Designing a minibinder against ribosomal protein uS4

A tyrosine, followed in its loop by a valine and two prolines, marks this site on small ribosomal subunit protein uS4 from the Parcubacteria group. Structures and outcomes here are computed rather than measured, with every effect resting on how a structure prediction model scores the interface.

Target sequence: MQKAVVRKRPPSQPSEYGRQLQTKQELRNEYLLRERKFKRYVQEILKAKSKEGDKAELLLRKLEMRLDNVVFRMGFSPTRAGSRQLVSHGHIFVNGKLVNVPSMEVKKGDAVSIKPTSLKNTFFKNLPTNIKSYVPPSWISLDKEALSGSITNVPSPGEVTLTVDLPLVFEFYSR

Starting binder, 80 residues: GGPSFKITIDVMKDENGLYDASIRLIGVDELQDEIGEILQEEKKDALKKMDKAKSKKEVRKIAREMKERIKEKVMEVLSQ

The predicted pose of the binder on its target:
């Protein structure tokens, strides 16, 4: 189901509510967030009284710039779950300092790397090989030899995936 | 059956609203540099087509075609 939702009317039909719920669950599950945390991101944006067109961009920026997601986008793990574990278990440096908070906001100019003493762990056995077959998004400058990346631009994916209709997420939480 | 490697493509937009992508291939232990070159060229070509696409449906089609071309080229390299 790839059709854009261009028509708006009060959600009095189960299919409209069901679509909003499914869309919200898909986005939340993609970033592996619990409902309370995800709802807080959405509500912070709704409370900020931002312009209508800015809300989707703000939400995507919050999600994409989480440290656990950045580790995933740099290719240090093939899954977001693995990337979060790398962060929480203390294997990730940000600007040369250990950071173990998956929700830390990473900013333009930040450098993210793997703690050198951690490279002995079996977690990273296949990474030096597998990262050669990874192409990151353009806003990441990746040094595959050093296993280090930097954020070169403000990420604004517009839409997280082609399957997620972001207005439905905001509609769900505005009910 | 099918190939023992897995390809994942994430499509997104950059700050200027232009399409961008990341491509991950897992499960191949050899010829990684050649494979990386294949991925980079296919991404470049696909993004040019995506910039001219008029719908999300067209973008999804381009991404699927890119994935299939990557599979073909990687299988060709591995068979040599």
């Amino acid at each position: 189901m790839q059709k854009a939702v261009v028509r708006k009317r009060p959600p009095s039909q189960p299919s409209e509510y069901g679509r909003q719920l499914q869309t919200k669950q898909e986005l939340r599950n993609e970033y592996l967030l619990r409902e309370r945390k995800f709802k807080r991101y959405v509500q912070e944006i709704l409370k900020a009284k931002s312009k209508e067109g800015d809300k989707a961009e703000l939400l995507l920026r919050k999600l994409e710039m989480r440290l656990d997601n950045v580790v995933f986008r740099m290719g240090f793990s093939p899954t977001r779950a693995g990337s979060r574990q790398l962060v929480s278990h203390g294997h990730i440096f940000v600007n040369g300092k250990l950071v173990n908070v998956p929700s830390m906001e990473v900013k333009k100019g930040d450098a993210v790397s793997i703690k050198p003493t951690s490279l002995k762990n079996t977690f990273f056995k296949n990474l030096p090989t597998n990262i050669k077959s990874y192409v990151p998004p353009s806003w990441i400058s990746l040094d595959k030899e050093a296993l280090s990346g930097s954020i070169t631009n403000v990420p604004s994916p517009g839409e997280v995936t082609l399957t997620v209709d972001l207005p439905l997420v905001f509609e769900f939480y505005s009910r | 059956g099918g190939p023992s490697f897995k390809i994942t493509i994430d499509v997104m937009k950059d700050e200027n609203g232009l399409y961008d992508a990341s491509i991950r291939l897992i499960g191949v232990d050899e010829l990684q540099d050649e494979i990386g070159e294949i991925l980079q060229e296919e991404k470049k070509d696909a993004l040019k087509k995506m910039d001219k696409a008029k719908s999300k449906k067209e973008v999804r089609k381009i991404a699927r075609e890119m994935k299939e071309r990557i599979k073909e080229k990687v299988m060709e390299v591995l068979s040599q």

The binder's second strand runs along the target's Ser133, Tyr134 and Val135, pairing backbone to backbone. Its first helix lies against the same stretch, while its first strand and second helix reach the target's Leu162. Mutations are always in the binder, and each trial is made from and compared with the incumbent, the best design so far.

Trial 1, Gln32Glu/Arg60Ala, scores far below the starting design. In the binder's first helix, Gln32 lies against the target's Thr129 and Lys132 and hydrogen-bonds to Ser133; in the second, Arg60 rests on the target's Leu162. The variant cannot be placed reliably, so either the new charge or the lost long side chain could be responsible.

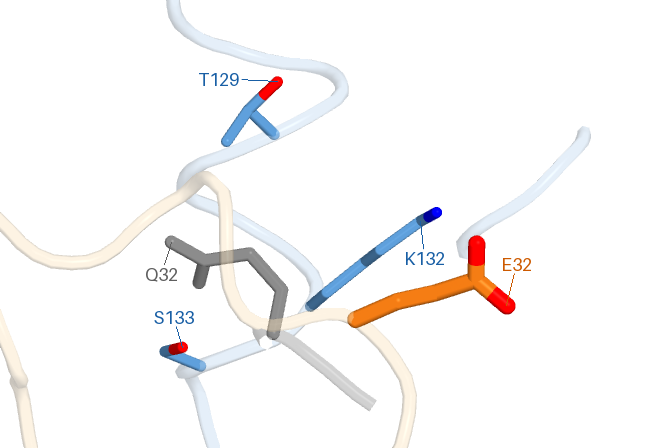
Gln32Glu laid onto the earlier design's pose, with the old side chain gray, the new one orange and the target's Thr129, Lys132 and Ser133 blue. Dashes in these pictures mark polar contacts in a single prediction; the text counts only contacts that most of the models share.

Trial 2, Arg24Met/Leu39Ala, brings a predicted gain and becomes the incumbent. On the second strand, methionine gives up arginine's hydrogen bonds to the backbone of the target's Phe72 and Ser77, keeps Pro78 and Tyr134, and adds Gly75. A flexible nonpolar chain plausibly suits these rings. In the first helix, Ala39 only grazes the target's Val135, against which the binder's Ile23 now packs.

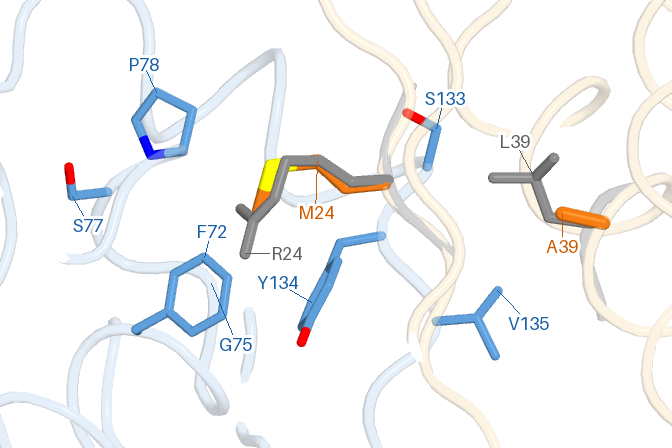
Arg24Met/Leu39Ala with the target's Phe72, Gly75, Ser77, Pro78, Ser133, Tyr134 and Val135.

Trial 3, Glu15Gly/Ser22Ala, scores above the incumbent and replaces it. Ala22, on the second strand, keeps serine's contact with the target's Tyr134 and Pro137, though not Pro136, and may benefit from having no hydroxyl to bury. In the binder's loop, Gly15 trades packing against the target's Asn153 for light contact along Asn153 to Ser156. The binder's Val11 and Val59 leave the target's Leu162.

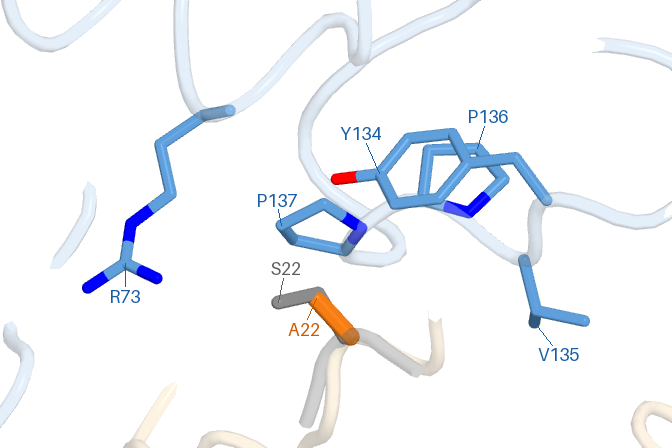
Ser22Ala beside the target's Tyr134, Val135, Pro136 and Pro137.

For trial 4, Asp14Asn/Leu25Ile/Asp33Glu, the predicted effect is positive, and all three are carried forward. Ile25, whose branched shape suits a strand, forms a backbone hydrogen bond to the target's Ser133, which leucine was only brushing. The longer Glu33 in the first helix reaches the target's oppositely charged Lys132. Asn14 on the first strand retains a backbone bond to the target's Ser156.

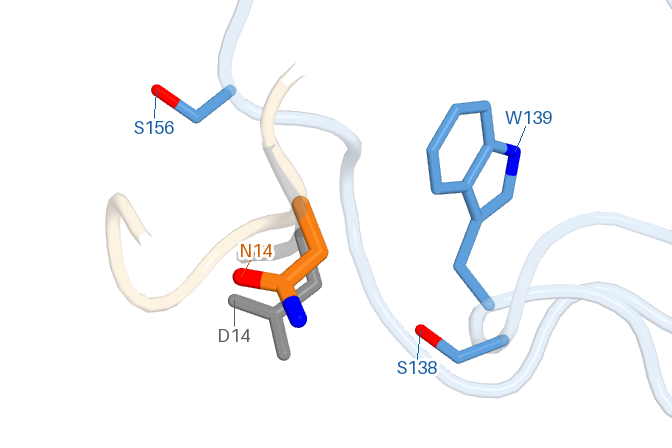
Asp14Asn with the target's Ser138, Trp139 and Ser156.

Trial 5, Met24Ile/Gly36Ala, gives a predicted loss. Isoleucine keeps the target's Tyr134 but misses Gly75 and Pro78, suggesting that position 24 needs reach as well as nonpolar character. Ala36 adds a methyl against the target's Ser133 and may displace the first helix, since the binder's Glu33 and Lys43 stop packing against the target.

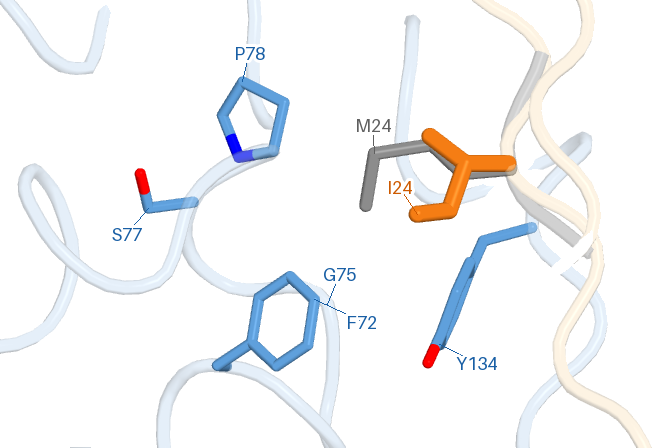
Met24Ile among the target's Gly75, Pro78 and Tyr134.

Trial 6, Ala21Arg/Arg60Met, scores far below the incumbent. Ala21 on the second strand sits at the edge of the target's Val135, Pro136 and Pro137, a nonpolar stretch that may not accommodate a long charged chain. Methionine also cannot reproduce Arg60's hydrogen bond to the backbone of the target's Leu162. No dependable complex emerges to distinguish these explanations.

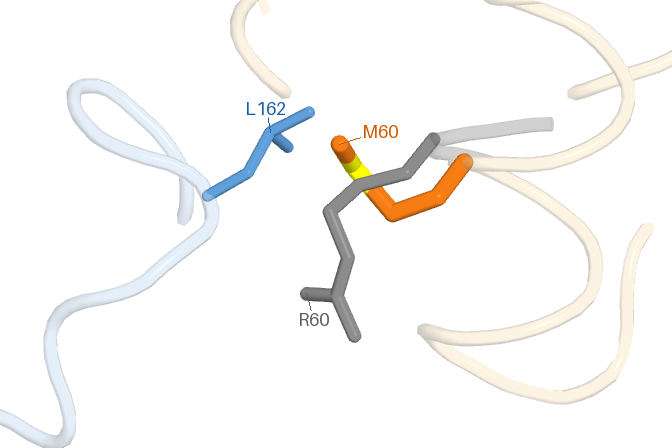
Arg60Met laid onto the earlier design's pose, beside the target's Leu162.

A large predicted loss follows from trial 7, Ile25Val/Ile35Leu. Val25 keeps the backbone bond to the target's Ser133, and Leu35 in the first helix brushes that serine as isoleucine did, so the local contacts explain little. Farther off, the binder's Met24 loses the target's Gly75 and Pro78, and the binder's Ile26 also leaves Pro78. Altered packing within the binder may have shifted the strand.

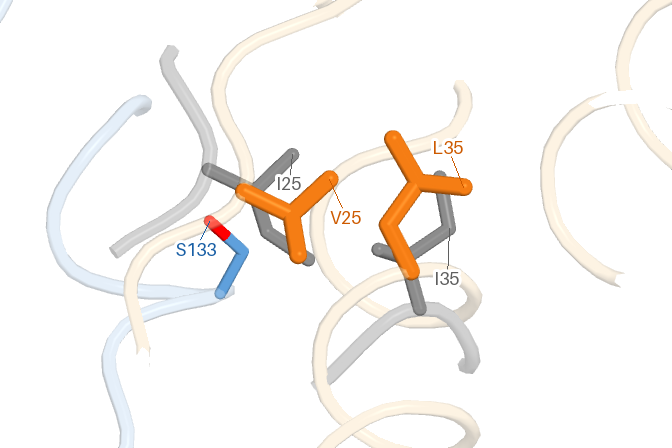
Ile25Val/Ile35Leu near the target's Ser133.

In trial 8, Tyr19Ala/Ala39Leu, the predicted effect is strongly negative. Tyr19 on the second strand has no lasting contact with the target, but its ring may support the binder's fold. Leu39 restores bulk where alanine just reaches the target's Val135. The prediction settles on no clear arrangement, leaving the cause open.

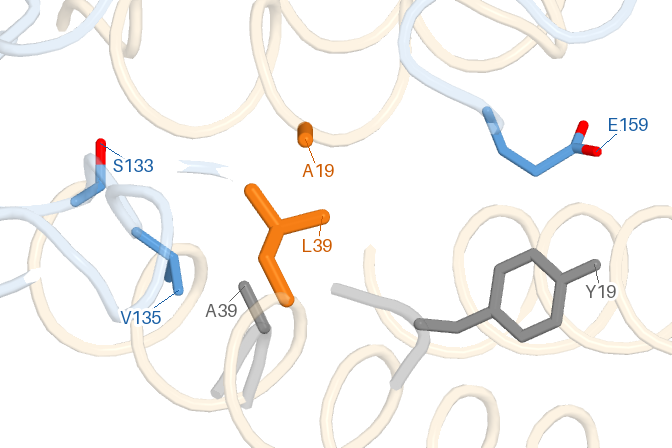
Tyr19Ala/Ala39Leu laid onto the earlier design's pose, with the target's Ser133, Val135 and Glu159.

Trial 9, Glu33Asp/Ala39Leu/Lys57Glu, also scores far below the incumbent. Leu39 packs against the target's Val135, but the binder's Ile23 loses that packing and Ile25 loses its bond to the target's Ser133. This roughly reverses trial 2 and suggests that leucine competes with the strand for space. The shorter Asp33 falls away from the target's Lys132, while position 57 in the second helix stays clear of the interface.

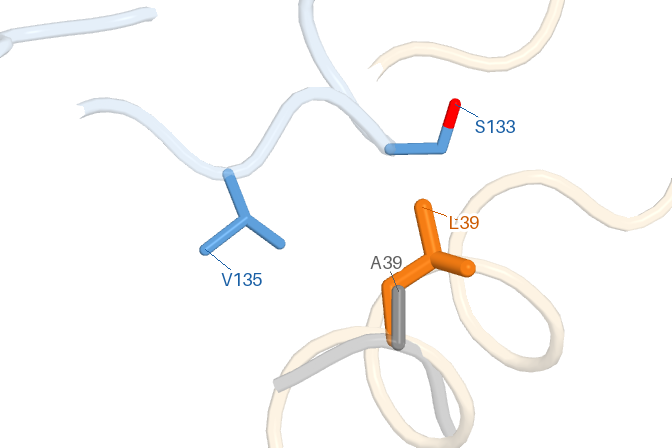
Ala39Leu beside the target's Ser133 and Val135.

Trial 10, Asp20His/Ile35Tyr/Gly36Ile, produces a large predicted loss. Asp20 on the second strand lies against the target's Pro137 and hydrogen-bonds to both the backbone and side chain of Ser138, a geometry a ring is unlikely to copy. The other mutations add bulk where the first helix skims the target's Ser133. Crowding is plausible, but the variant has no trustworthy placement to confirm it.

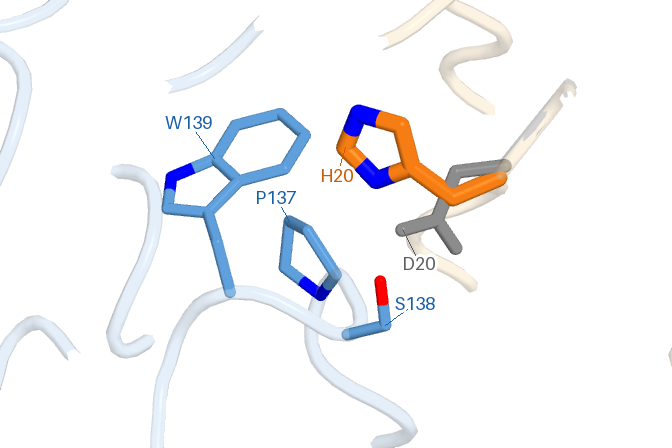
Asp20His laid onto the earlier design's pose, with the target's Pro137, Ser138 and Trp139.

Trial 11, Lys13Arg/Asp20Asn/Glu33Gly, scores below the incumbent. Asn20, close to aspartate in shape, preserves the bonds to the target's Ser138 and adds contact with Trp139. Gly33 gives up the target's Lys132, and glycine tends to weaken helices. Arg13 on the first strand only grazes the target's Thr161, and binder residues 13 to 15 lose their backbone bonds to the target's Val154 and Ser156.

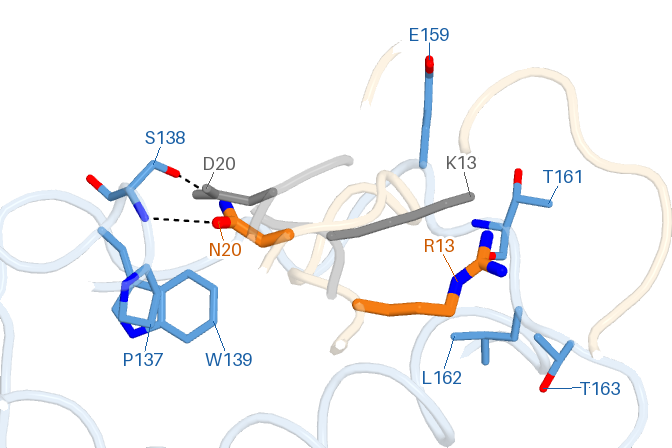
Lys13Arg/Asp20Asn with the target's Pro137, Ser138, Trp139 and Thr161.

The predicted effect of trial 12, Ala22Pro/Met24Arg/Glu33Asp, is strongly negative. Proline, a poor strand residue with no backbone NH, exchanges the target's Tyr134 for Pro136. Arg24 recovers its bonds to the target's Phe72 and Ser77 but lacks the Gly75 contact, and Asp33 hardly reaches the target's Lys132. The binder's Ile26 also leaves the target's Pro78, and its Asp10 approaches the target's like-charged Glu30.

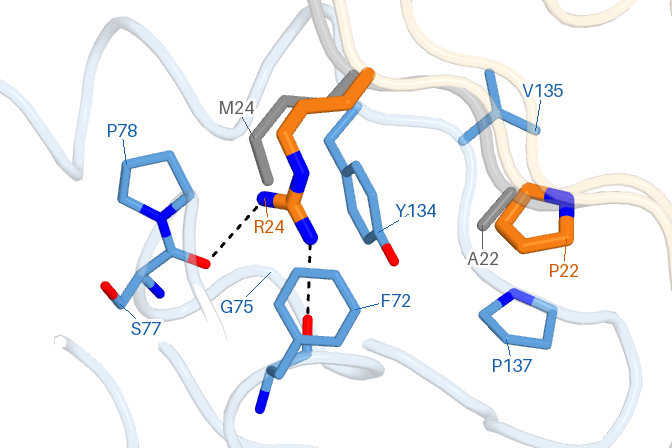
Ala22Pro/Met24Arg with the target's Phe72, Gly75, Ser77, Pro78, Tyr134 and Pro137.

Trial 13, Ala22His/Lys43Arg/Lys56Asp, scores far below the incumbent. Histidine puts a ring where alanine fits against the target's Tyr134 and Pro137. Arg43 alters a first-helix lysine that lies along the target's Val135 and bonds to the Pro136 backbone, and Asp56 reverses a second-helix charge near the target's Leu162. With the complex too uncertain to read, crowding at position 22 is only one candidate.

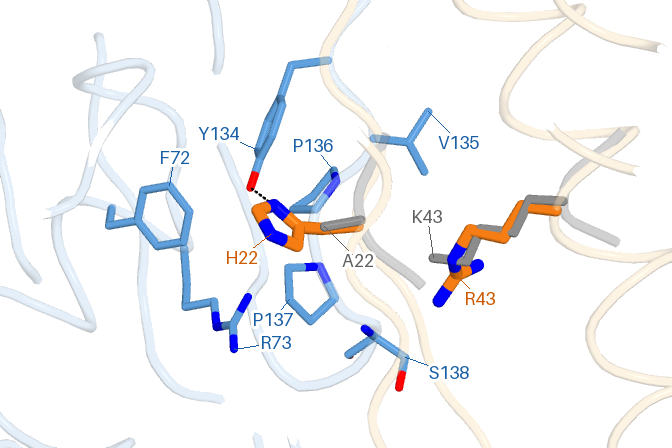
Ala22His/Lys43Arg with the target's Tyr134, Val135, Pro136 and Pro137.

Trial 14, Ala21Gly/Ile23Leu, gives a large predicted loss. Ile23 both pairs with the backbone of the target's Val135 and packs against it, with Ala21 lightly touching nearby. Glycine adds flexibility, and leucine favors strands less than isoleucine does. No binding mode is well defined, perhaps because the pairing strand has loosened.

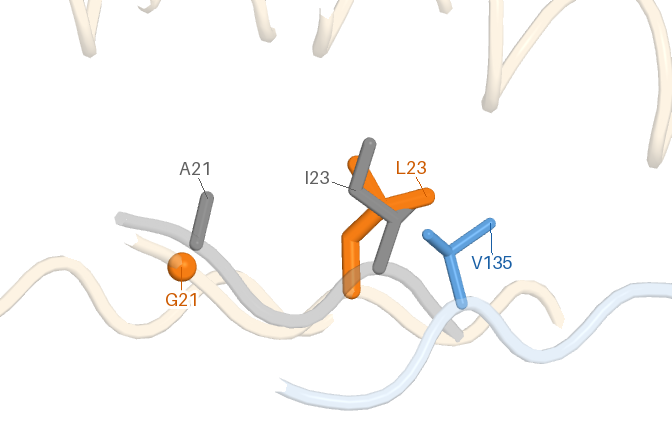
Ala21Gly/Ile23Leu beside the target's Val135.

For trial 15, Asp20Met/Glu33Asp, the predicted effect is again strongly negative. Methionine cannot take over aspartate's hydrogen bonds to the target's Ser138, and the variant finds no reliable position. Asp33 shortens the reach toward the target's Lys132, but variants carrying it in trials 9 and 12 still yield readable complexes, which points tentatively to position 20.

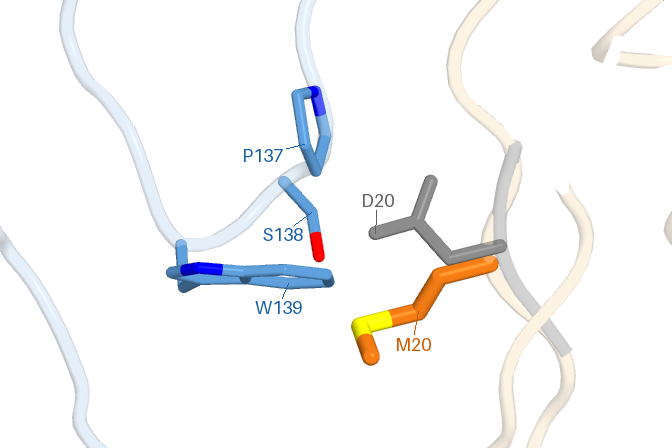
Asp20Met with the target's Pro137, Ser138 and Trp139.

Trial 16, Gly15Ile/Asp20Glu, scores far below the incumbent. Glutamate keeps the charge, but its extra carbon may overshoot the target's Ser138. Isoleucine restricts the binder's loop where Gly15 makes a backbone bond to the target's Val154. Either could explain why no convincing complex is predicted.

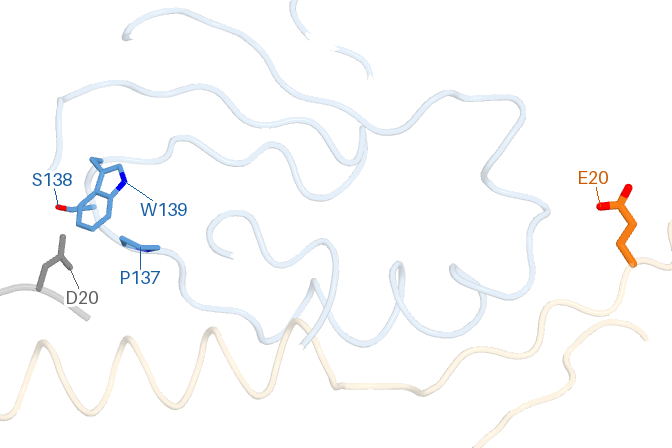
Asp20Glu laid onto the earlier design's pose, with the target's Pro137, Ser138 and Trp139.

Trial 17, Ala21Tyr/Ala22Trp, brings a large predicted loss. Big aromatic rings replace methyl groups where the second strand passes the target's Tyr134 to Pro137. The variant's placement is unresolved, but a reasonable inference is that such bulk holds the backbones too far apart to pair.

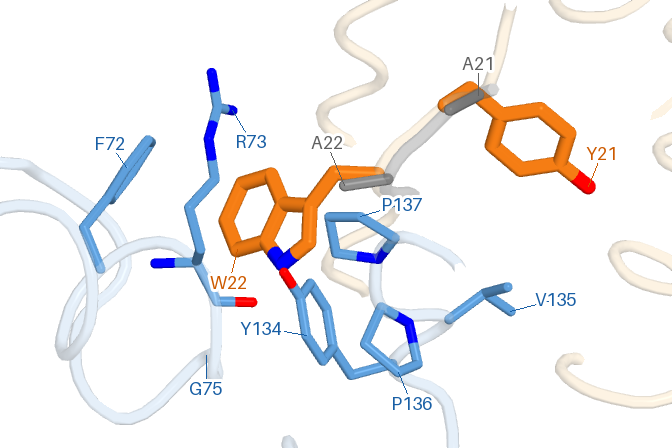
Ala21Tyr/Ala22Trp laid onto the earlier design's pose, with the target's Tyr134, Val135, Pro136 and Pro137.

Trial 18, Glu30Lys/Gln32Asn/Lys67Arg, scores above the incumbent and takes its place. Asn32 keeps glutamine's packing against the target's Thr129 and adds a hydrogen bond to its backbone, which the shorter amide may be better placed to make. The binder's Lys30, in a loop, and Arg67, in the second helix, make no lasting target contact, though indirect effects are possible. Binder residues 13 to 15 lose their backbone bonds to the target, so these appear dispensable.

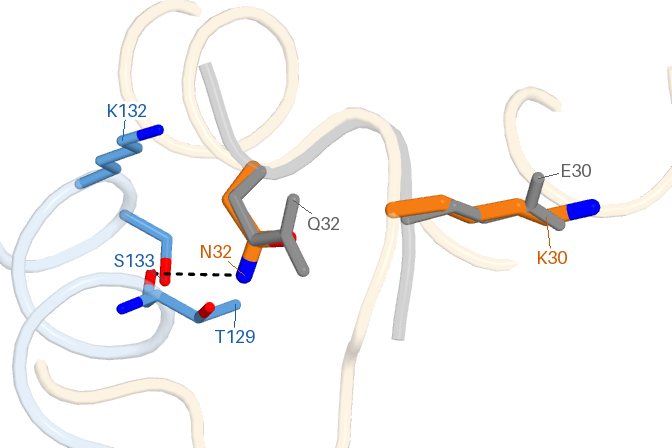
Glu30Lys/Gln32Asn with the target's Thr129, Lys132 and Ser133.

This design, combining trials 2, 3, 4 and 18, is the best overall. It scores far above the start, and its interface is predicted with confidence.

Final sequence: GGPSFKITIDVMKNGNGLYDAAIMIIGVDKLNEEIGEIAQEEKKDALKKMDKAKSKKEVRKIAREMRERIKEKVMEVLSQ

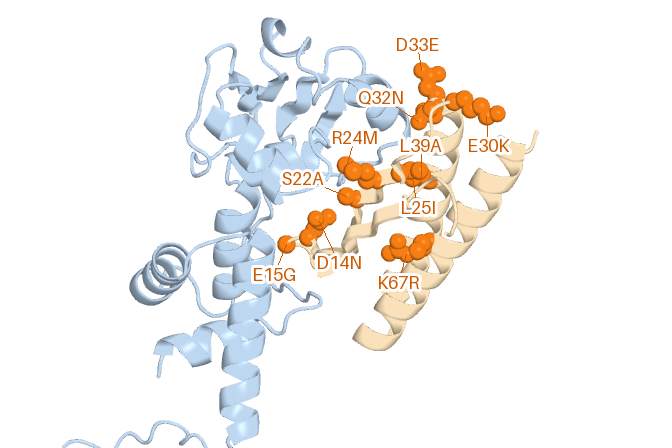
The final complex, with the target pale blue, the binder pale orange and side chains that differ from the start as orange spheres.

Every trial changes several residues, so preferences at single positions are inferences. The predictions favor a binder strand paired closely with the target's Ser133 to Val135, with isoleucine at binder positions 23 and 25 and small side chains at 21 and 22. Position 24 suits a long nonpolar residue such as methionine, which covers the target's Gly75, Pro78 and Tyr134, helped at Pro78 by the binder's Ile26. Position 20 suits a short polar side chain that bonds to the target's Ser138: aspartate does this, and asparagine is the only tested substitute seen to keep those bonds.

In the first helix, the predictions favor asparagine at 32 for the target's Thr129, glutamate at 33 for Lys132 (despite its nearness to the target's Glu145), and small residues at 36 and 39. The binder's Asp10 keeps a salt bridge to the target's Arg73, and its Lys43 bonds to the target's Pro136 backbone. Arg60 is worth retaining, as both variants without it score far lower. They argue against bulk or proline at 22, bulk at 21, longer or ring-shaped side chains at 20, and helix residues that crowd the paired strand.